# A nanobody against a DUF433 domain-containing protein

The target is a DUF433 domain-containing protein from Acidobacteriota: MAAPDKVDWSECPLVEVKPGVQSGAPVLRGTRMPANAIVDNFDYGMSPAEIAEQFELPPDPVSAILAYAQSHRVAHPV

The starting nanobody, numbered sequentially along its chain: QVQLQESGGGLVQAGGSLRLSCAASGSISNIYWMGWYRQAPGKQREFVAISLEGSRYYAGSVKGRFTISRDNAKNTVYLQMNSLEPEDTAVYYCNVLDGGVNYWGQGTQVTVSA

Co-folded model of the target and the binder:
């Protein structure tokens, strides 16, 4: 598998898909912030607190999304 | 391993109320959320409500009728369901994210008769 693992958001209630928001990409509920962008910044080495501060996000959901993501990564389909 | 014990389901008339409970026990590390999903016959399981430490989220179809609350000392989540409608009939599943791992209860049946 050469592509990075993606997260299966199907069991994460903190993520929603809203028409007209981020072209249907999953976002943190109540925001326009893509859930995958939160994960990407964590994978780049930012802490959950740094991500919440930099992007002006509530820290509880950011921590929960990152904890969820670490247990729900899926291999890229072949 | 986290164990989940649900209770409070049953049969109720439309317009009635029920309160569901779910207690988490076992090897609990860090609970990020506790909440509820439901699955009606022939439908996909759908989100109902979750509670984090300081915030709560609801599906649009239940907002204003259902209230989620948590007792952190008992690791227990509650769902107060008011103004129940036949469309609320489903198996209700407790869901807990502990240490990044999703845990699911076995479900409790809620049946709302006209």
């Amino acid at each position: 598998m050469a592509a990075p693992d993606k997260v299966d958001w199907s069991e994460c209630p903190l993520v929603e898909v809203k028409p007209g928001v981020q072209s249907g990409a999953p976002v943190l509920r109540g925001t326009r912030m893509p859930a995958n962008a939160i994960v990407d910044n964590f994978d780049y080495g930012m802490s959950p607190a740094e991500i919440a501060e930099q992007f002006e996000l509530p820290p509880d959901p950011v921590s929960a999304i990152l904890a969820y993501a670490q247990s729900h990564r899926v291999a890229h389909p072949v | 391993q986290v164990q989940l014990q649900e209770s409070g389901g049953g049969l109720v008339q439309a317009g009635g109320s029920l309160r569901l409970s779910c207690a988490a026990s076992g090897s609990i590390s860090n609970i990020y959320w506790m909440g509820w999903y439901r699955q009606a016959p022939g439908k996909q399981r759908e989100f109902v409500a979750i509670s984090l430490e300081g915030s709560r989220y609801y599906a649009g179809s239940v907002k204003g009728r259902f209230t989620i609350s948590r007792d952190n000392a008992k690791n227990t989540v509650y769902l107060q369901m008011n103004s129940l409608e036949p469309e609320d009939t489903a198996v209700y599943y407790c869901n807990v994210l502990d240490g990044g791992v999703n845990y699911w209860g076995q479900g409790t049946q809620v049946t709302v008769s006209a």

All structures and outcomes here are computed predictions, and none has been checked by experiment.

## Position 52 and the CDR3 loop

The first step pairs two binder substitutions, Leu52Thr and Gly100Ser. Leu52, in CDR2, rests against the target's Leu14, Asp60 and Pro61, while Gly100, in CDR3, forms a backbone hydrogen bond to the target's Ser71. Together the changes are predicted to boost binding, and both are kept.

Thr52 touches the same residues with a shorter, more polar side chain. Ser100 retains the bond to Ser71 and adds hydrogen bonds to Gln70 and the Ala67 backbone, although the binder's Ile50 loses touch with Leu14. Either a neater fit or the new bonds could account for the gain.

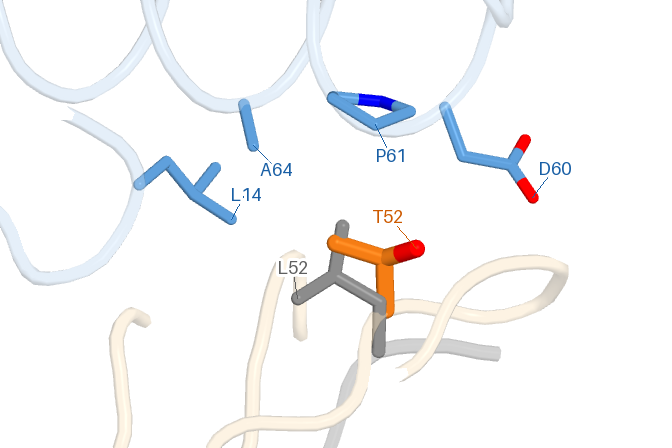
Leu52Thr beside the target's Leu14, Asp60, Pro61 and Ala64, with the old side chain gray, the new one orange and target residues blue. These views use one predicted model apiece and draw its polar contacts as dashes; the text follows the consensus of the predictions, so the two can differ.

Step 2, Thr52Lys, replaces the threonine lying against Leu14, Asp60 and Pro61. The calculation strongly disfavors it and cannot place the binder with confidence. Lysine might seem a natural partner for Asp60, but it is long, and its charge probably sits poorly beside the nonpolar Leu14 and Pro61.

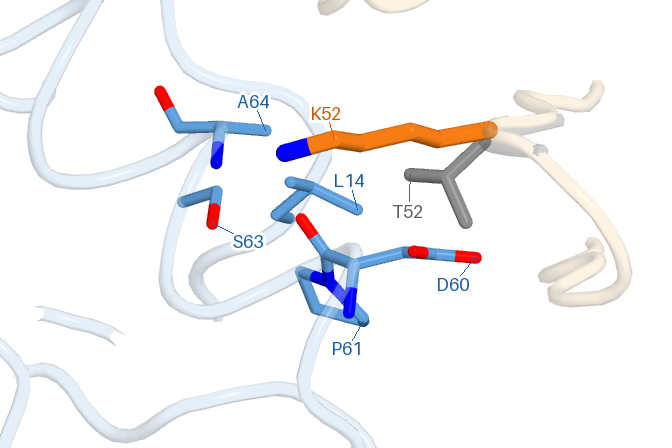
Thr52Lys laid onto the earlier design's pose, near the target's Leu14, Asp60 and Pro61.

## The aromatic residues of CDR1

Step 3 combines Tyr32Ile with Val101Ala. The binder's Tyr32 lies across Ser63, Ala64 and Ala67 on a target helix, and Val101 only grazes Ser71. This pair is predicted to diminish binding sharply, and no reliable pose emerges. Such small target side chains leave a shallow surface that a flat ring may cover better than isoleucine, though the alanine could also contribute.

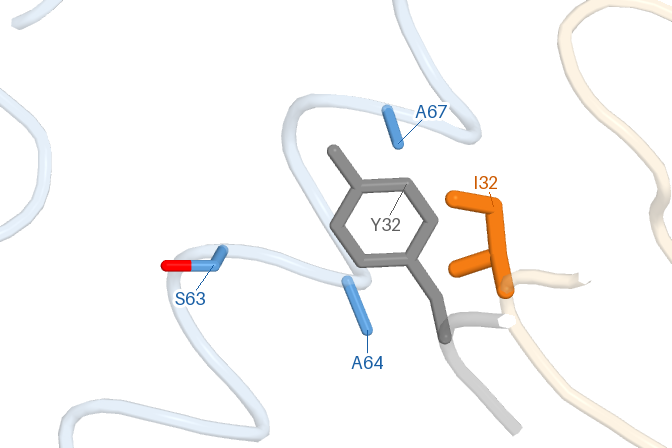
Tyr32Ile next to the target's Ser63, Ala64 and Ala67.

In step 4, Tyr32Thr changes the same helix-facing tyrosine, while Ser55Leu replaces a CDR2 serine that touches the target's Pro61. The variant is heavily disfavored by the calculation, and its placement is uncertain. Threonine may cover too little of the helix, or leucine may crowd Pro61.

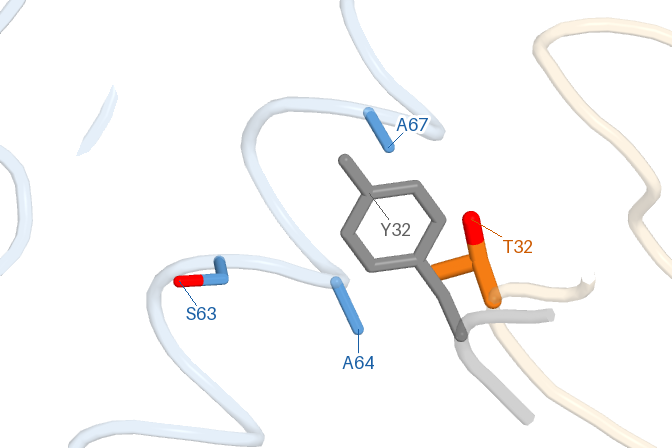
Tyr32Thr with the target's Ser63, Ala64 and Ala67.

Step 5 brings Trp33Tyr and Val101Thr. The binder's Trp33 spans the target's Cys12, Pro13, Leu14, Ala64 and Tyr68, whereas Val101 just brushes Ser71. The calculation favors the pair, and both substitutions join the best design so far.

Tyr33 packs only against Pro13 and Leu14, and Thr101 makes no lasting target contact, so the contacts do not explain the gain. A smaller ring might settle more easily, or threonine might suit an exposed position better than valine.

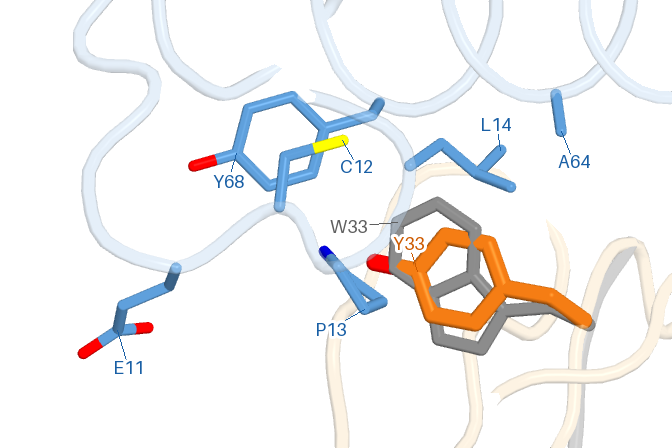
Trp33Tyr among the target's Glu11, Cys12, Pro13, Leu14, Ala64 and Tyr68.

Step 6 tries Tyr33Ser with Asn95Ser. Tyr33 covers the target's Pro13 and Leu14, and Asn95, at the base of CDR3, lightly touches Glu11 and Pro13. The changes are predicted to diminish binding greatly, leaving no dependable model of the complex. Shrinking both side chains probably uncovers the nonpolar patch around Pro13.

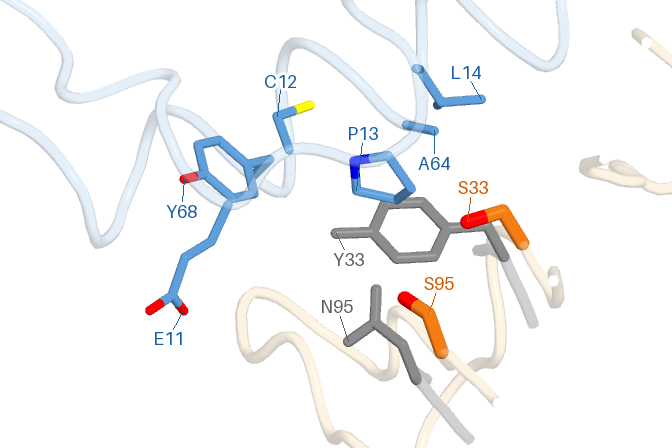
Tyr33Ser and Asn95Ser near the target's Glu11, Pro13, Leu14 and Tyr68.

Next, step 7 joins Tyr32Arg to Asn102Gln. Tyr32 still rests on Ser63, Ala64 and Ala67, and in the best design so far Asn102 hydrogen-bonds to the backbone of the target's Glu11. The calculation comes out strongly against this variant.

The binder shifts, with Arg32 only skimming Asp60 and Gln102 finding no stable partner. Glutamine has the same amide as asparagine, but its extra carbon may misplace that group. Losing the helix packing could matter as well.

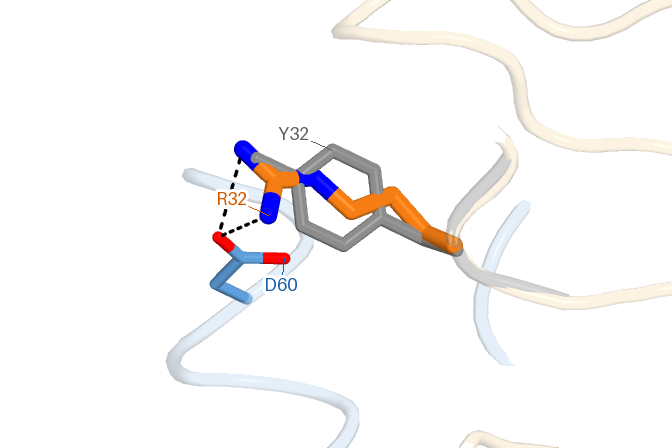
Tyr32Arg near the target's Asp60, with the old binder laid onto the new pose.

Step 8 makes Tyr32Arg and Tyr33Glu, replacing the ring on the target's helix and the ring on its Pro13 and Leu14. This is predicted to diminish binding severely, and the binder's position is unresolved. Charged groups are costly to take out of water, and these largely nonpolar surfaces probably offer little in return.

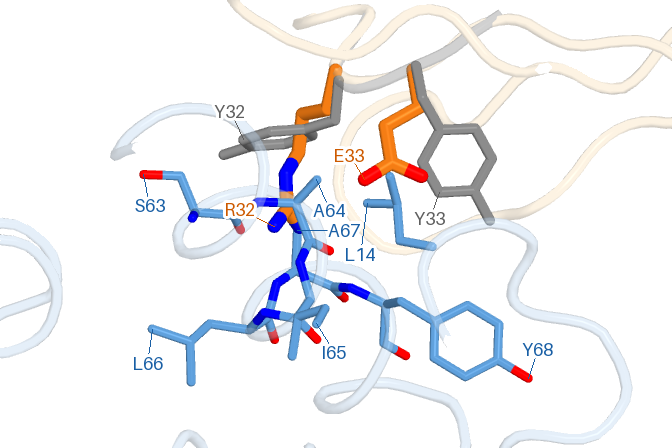
Tyr33Glu and Tyr32Arg laid onto the earlier design's pose, near the target's Leu14, Ser63, Ala64, Ala67 and Tyr68.

## CDR2 around the target's Leu14 and Pro61

Step 9 is Ser55Glu alone, at the serine that touches the target's Pro61. The calculation disfavors it. The binder adopts a different pose, in which Glu55 packs against the target's Arg32 and forms a salt bridge with it. That new ion pair apparently fails to make up for leaving the earlier arrangement.

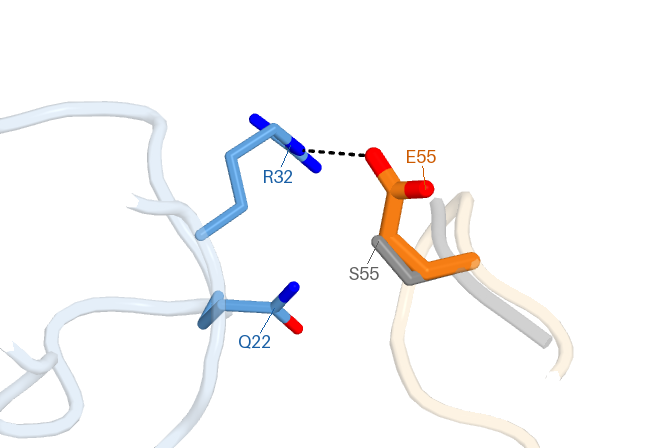
Ser55Glu with the target's Gln22 and Arg32, the old binder laid onto the new pose.

In step 10, Thr52Leu restores the starting residue beside Leu14, Asp60 and Pro61, and Asn102Pro replaces the asparagine bonded to the Glu11 backbone. The combination is strongly disfavored by the calculation, with no trustworthy pose. Leucine was accommodated in the starting design, which casts some suspicion on proline: it cannot donate a hydrogen bond and may distort CDR3. Neither substitution is tested alone, however.

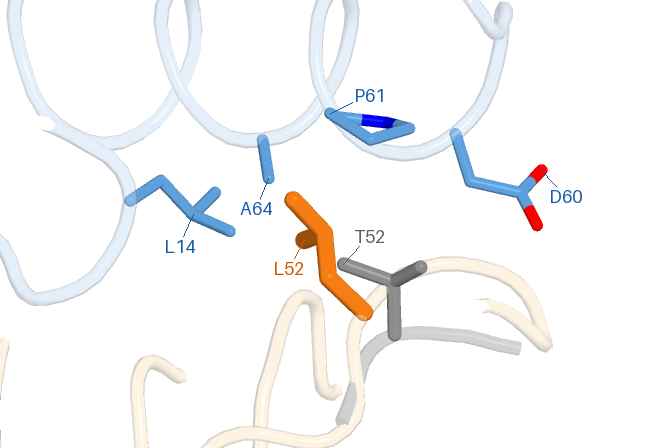
Thr52Leu laid onto the earlier design's pose, beside the target's Leu14, Asp60, Pro61 and Ala64.

Step 11, Thr52His, changes only the threonine that meets Leu14, Asp60 and Pro61. It is predicted to diminish binding by a wide margin, and the model settles on no clear arrangement. Histidine can form hydrogen bonds, but its rigid ring may be the wrong shape for a space that takes threonine or leucine.

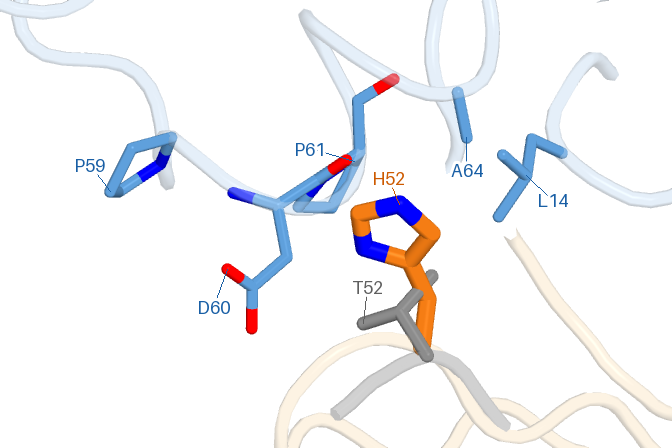
Thr52His laid onto the earlier design's pose, near the target's Leu14, Asp60 and Pro61.

Step 12 is Ile50Val, which trims a carbon from a CDR2 side chain now touching only the target's Pro13. This substitution is predicted to boost binding and is carried forward.

Val50 reaches both Pro13 and Leu14. It keeps isoleucine's branched, hydrophobic character, and its smaller size may let the surfaces sit closer together. Since nothing else in the sequence changes, the gain belongs to this substitution.

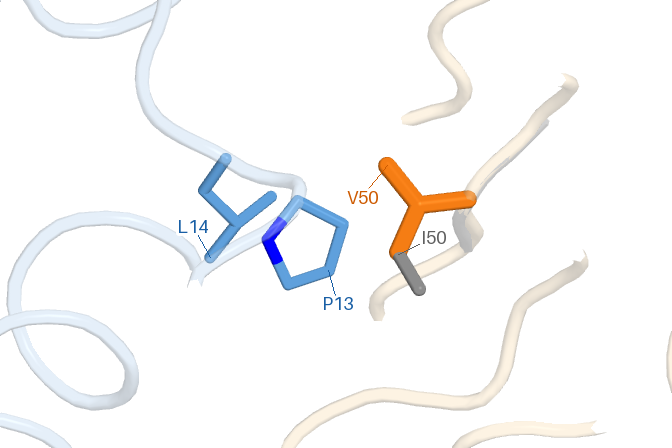
Ile50Val against the target's Pro13 and Leu14.

## The binder's tyrosines and the loops around them

Step 13 applies Tyr32Ile by itself to the updated design, where the tyrosine still covers Ser63, Ala64 and Ala67. It is disfavored by the calculation.

Ile32 touches only Ala64, and the binder's Thr52 loses its contact with Pro61. Hydrophobicity alone thus seems insufficient here. The broad ring probably both covers the helix and helps keep CDR2 seated.

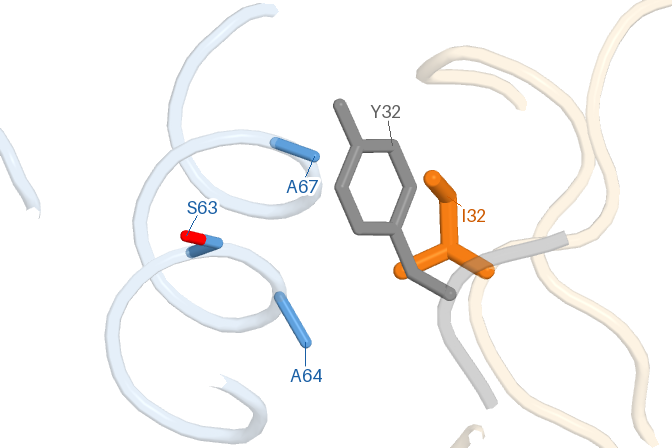
Tyr32Ile beside the target's Ser63, Ala64 and Ala67.

Step 14 couples Tyr32Arg, on that same helix, with Tyr57Phe. The binder's Tyr57, in CDR2, leans on the target's Leu14, Arg29 and Pro61. The pair is predicted to diminish binding drastically, and no convincing complex results. Phenylalanine keeps the ring and drops only the hydroxyl, while every variant with arginine at binder position 32 has fared badly. Arginine is the likelier cause, and the value of the hydroxyl remains unknown.

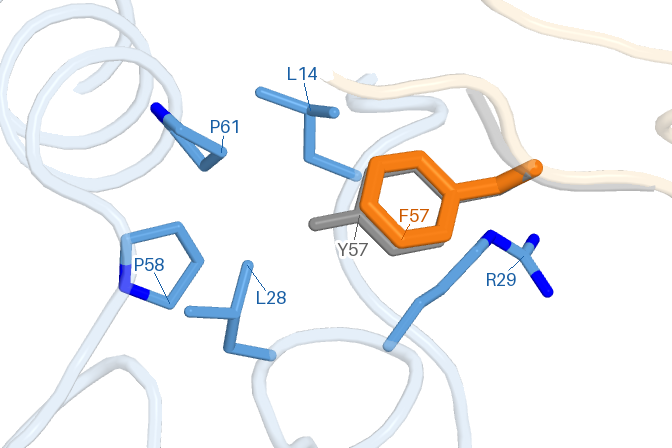
Tyr57Phe laid onto the earlier design's pose, near the target's Leu14, Leu28, Arg29, Pro58 and Pro61.

Step 15 enlarges two CDR3 residues with Asn95Tyr and Gly99Ile. Asn95 sits at the fringe of the target's Glu11 and Pro13, and Gly99 scarcely reaches Ala67. The calculation heavily disfavors the result and leaves the pose in doubt. A light contact need not mean spare room: tyrosine may crowd the interface, and isoleucine may restrict a loop shape that glycine allows.

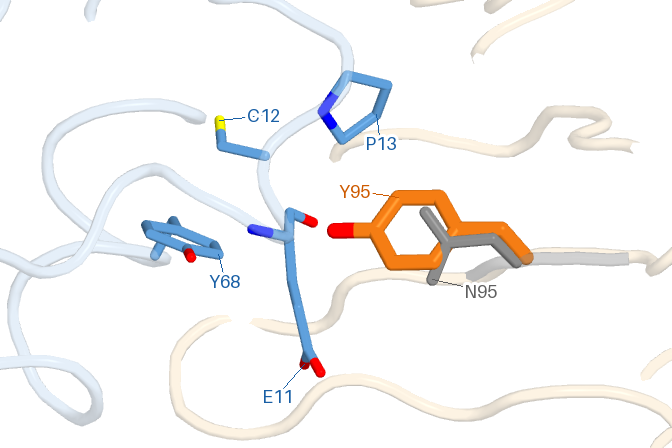
Asn95Tyr laid onto the earlier design's pose, near the target's Glu11, Cys12, Pro13 and Tyr68.

## Binder positions 50, 52 and 100

Step 16 is Thr52Arg. In the best design so far, Thr52 packs against Leu14, Asp60 and Pro61 and also hydrogen-bonds to Asp60. The substitution is predicted to diminish binding steeply, with no credible placement for the binder. As with lysine, the nearby acid does not rescue a long, positive side chain, which suggests that fit matters more here than opposite charge.

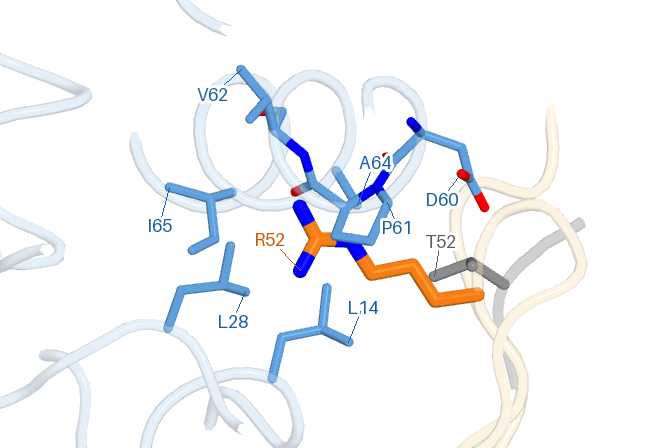
Thr52Arg laid onto the earlier design's pose, among the target's Leu14, Leu28, Asp60, Pro61 and Ala64.

Step 17 returns two positions to their starting residues with Val50Ile and Ser100Gly. Val50 touches the target's Pro13 and Leu14, and Ser100 at this stage shows only its backbone hydrogen bond to Ser71. This double reversal is strongly disfavored by the calculation.

Ile50 again misses Leu14, Gly100 keeps the Ser71 bond, and the binder's framework Trp104 loses contact with Glu11. The change at position 50 mirrors step 12. Serine may also steady CDR3 better than flexible glycine, although its share is not isolated.

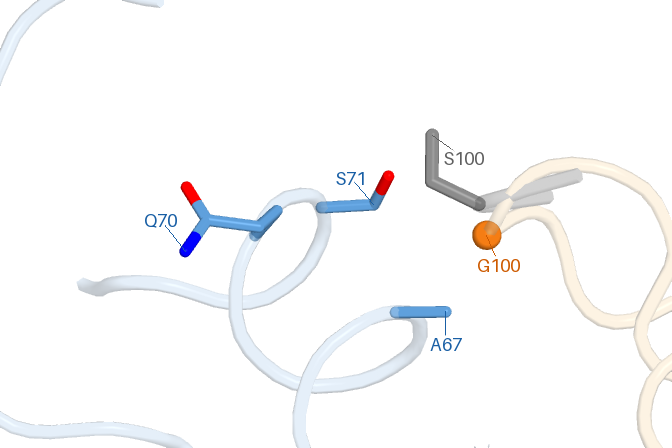
Ser100Gly near the target's Ala67, Gln70 and Ser71.

## What this target wants from a binder

The best design overall comes from step 12 and carries Trp33Tyr, Ile50Val, Leu52Thr, Gly100Ser and Val101Thr. Its interface is modelled with confidence, and the calculation favors it by a large margin over the start.

Its sequence is: QVQLQESGGGLVQAGGSLRLSCAASGSISNIYYMGWYRQAPGKQREFVAVSTEGSRYYAGSVKGRFTISRDNAKNTVYLQMNSLEPEDTAVYYCNVLDGSTNYWGQGTQVTVSA

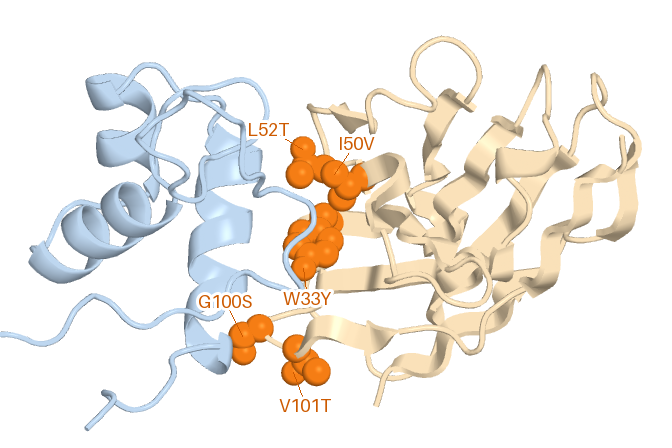
The whole final complex, with the target pale blue, the binder pale orange and side chains that differ from the start as orange spheres.

The predictions favor close nonpolar cover for the target's Pro13 and Leu14. The binder's Tyr33 and Val50 touch both, framework Tyr37 and Phe47 add to the packing on Pro13, and Tyr57 links Leu14 to Arg29 and Pro61. At position 50, valine is preferred to isoleucine.

Along the target's helices, the calculation favors a broad ring at binder position 32, where tyrosine covers Ser63, Ala64 and Ala67, with Leu97 nearby on Ala67 and Tyr68. Position 52 appears to need a compact side chain. Threonine fits there and hydrogen-bonds to Asp60, as do the backbones of the binder's Glu53 and Gly54, while the small Ser55 rests on Pro61.

Polar contacts complete the modelled interface. The binder's Ser100 bonds through its backbone to Ser71, and the target's Glu11 receives a salt bridge from Arg45, a hydrogen bond to its backbone from Asn102 and packing from Trp104.

The predictions argue most directly against lysine, arginine or histidine at binder position 52, isoleucine at 32 and glutamate at 55. Paired substitutions also caution against small or charged residues at 32 and 33, bulk at 95 and 99, and replacing Asn102. Overall, the calculation favors keeping aromatic cover and refining the fit with small changes over adding charges to reach nearby partners.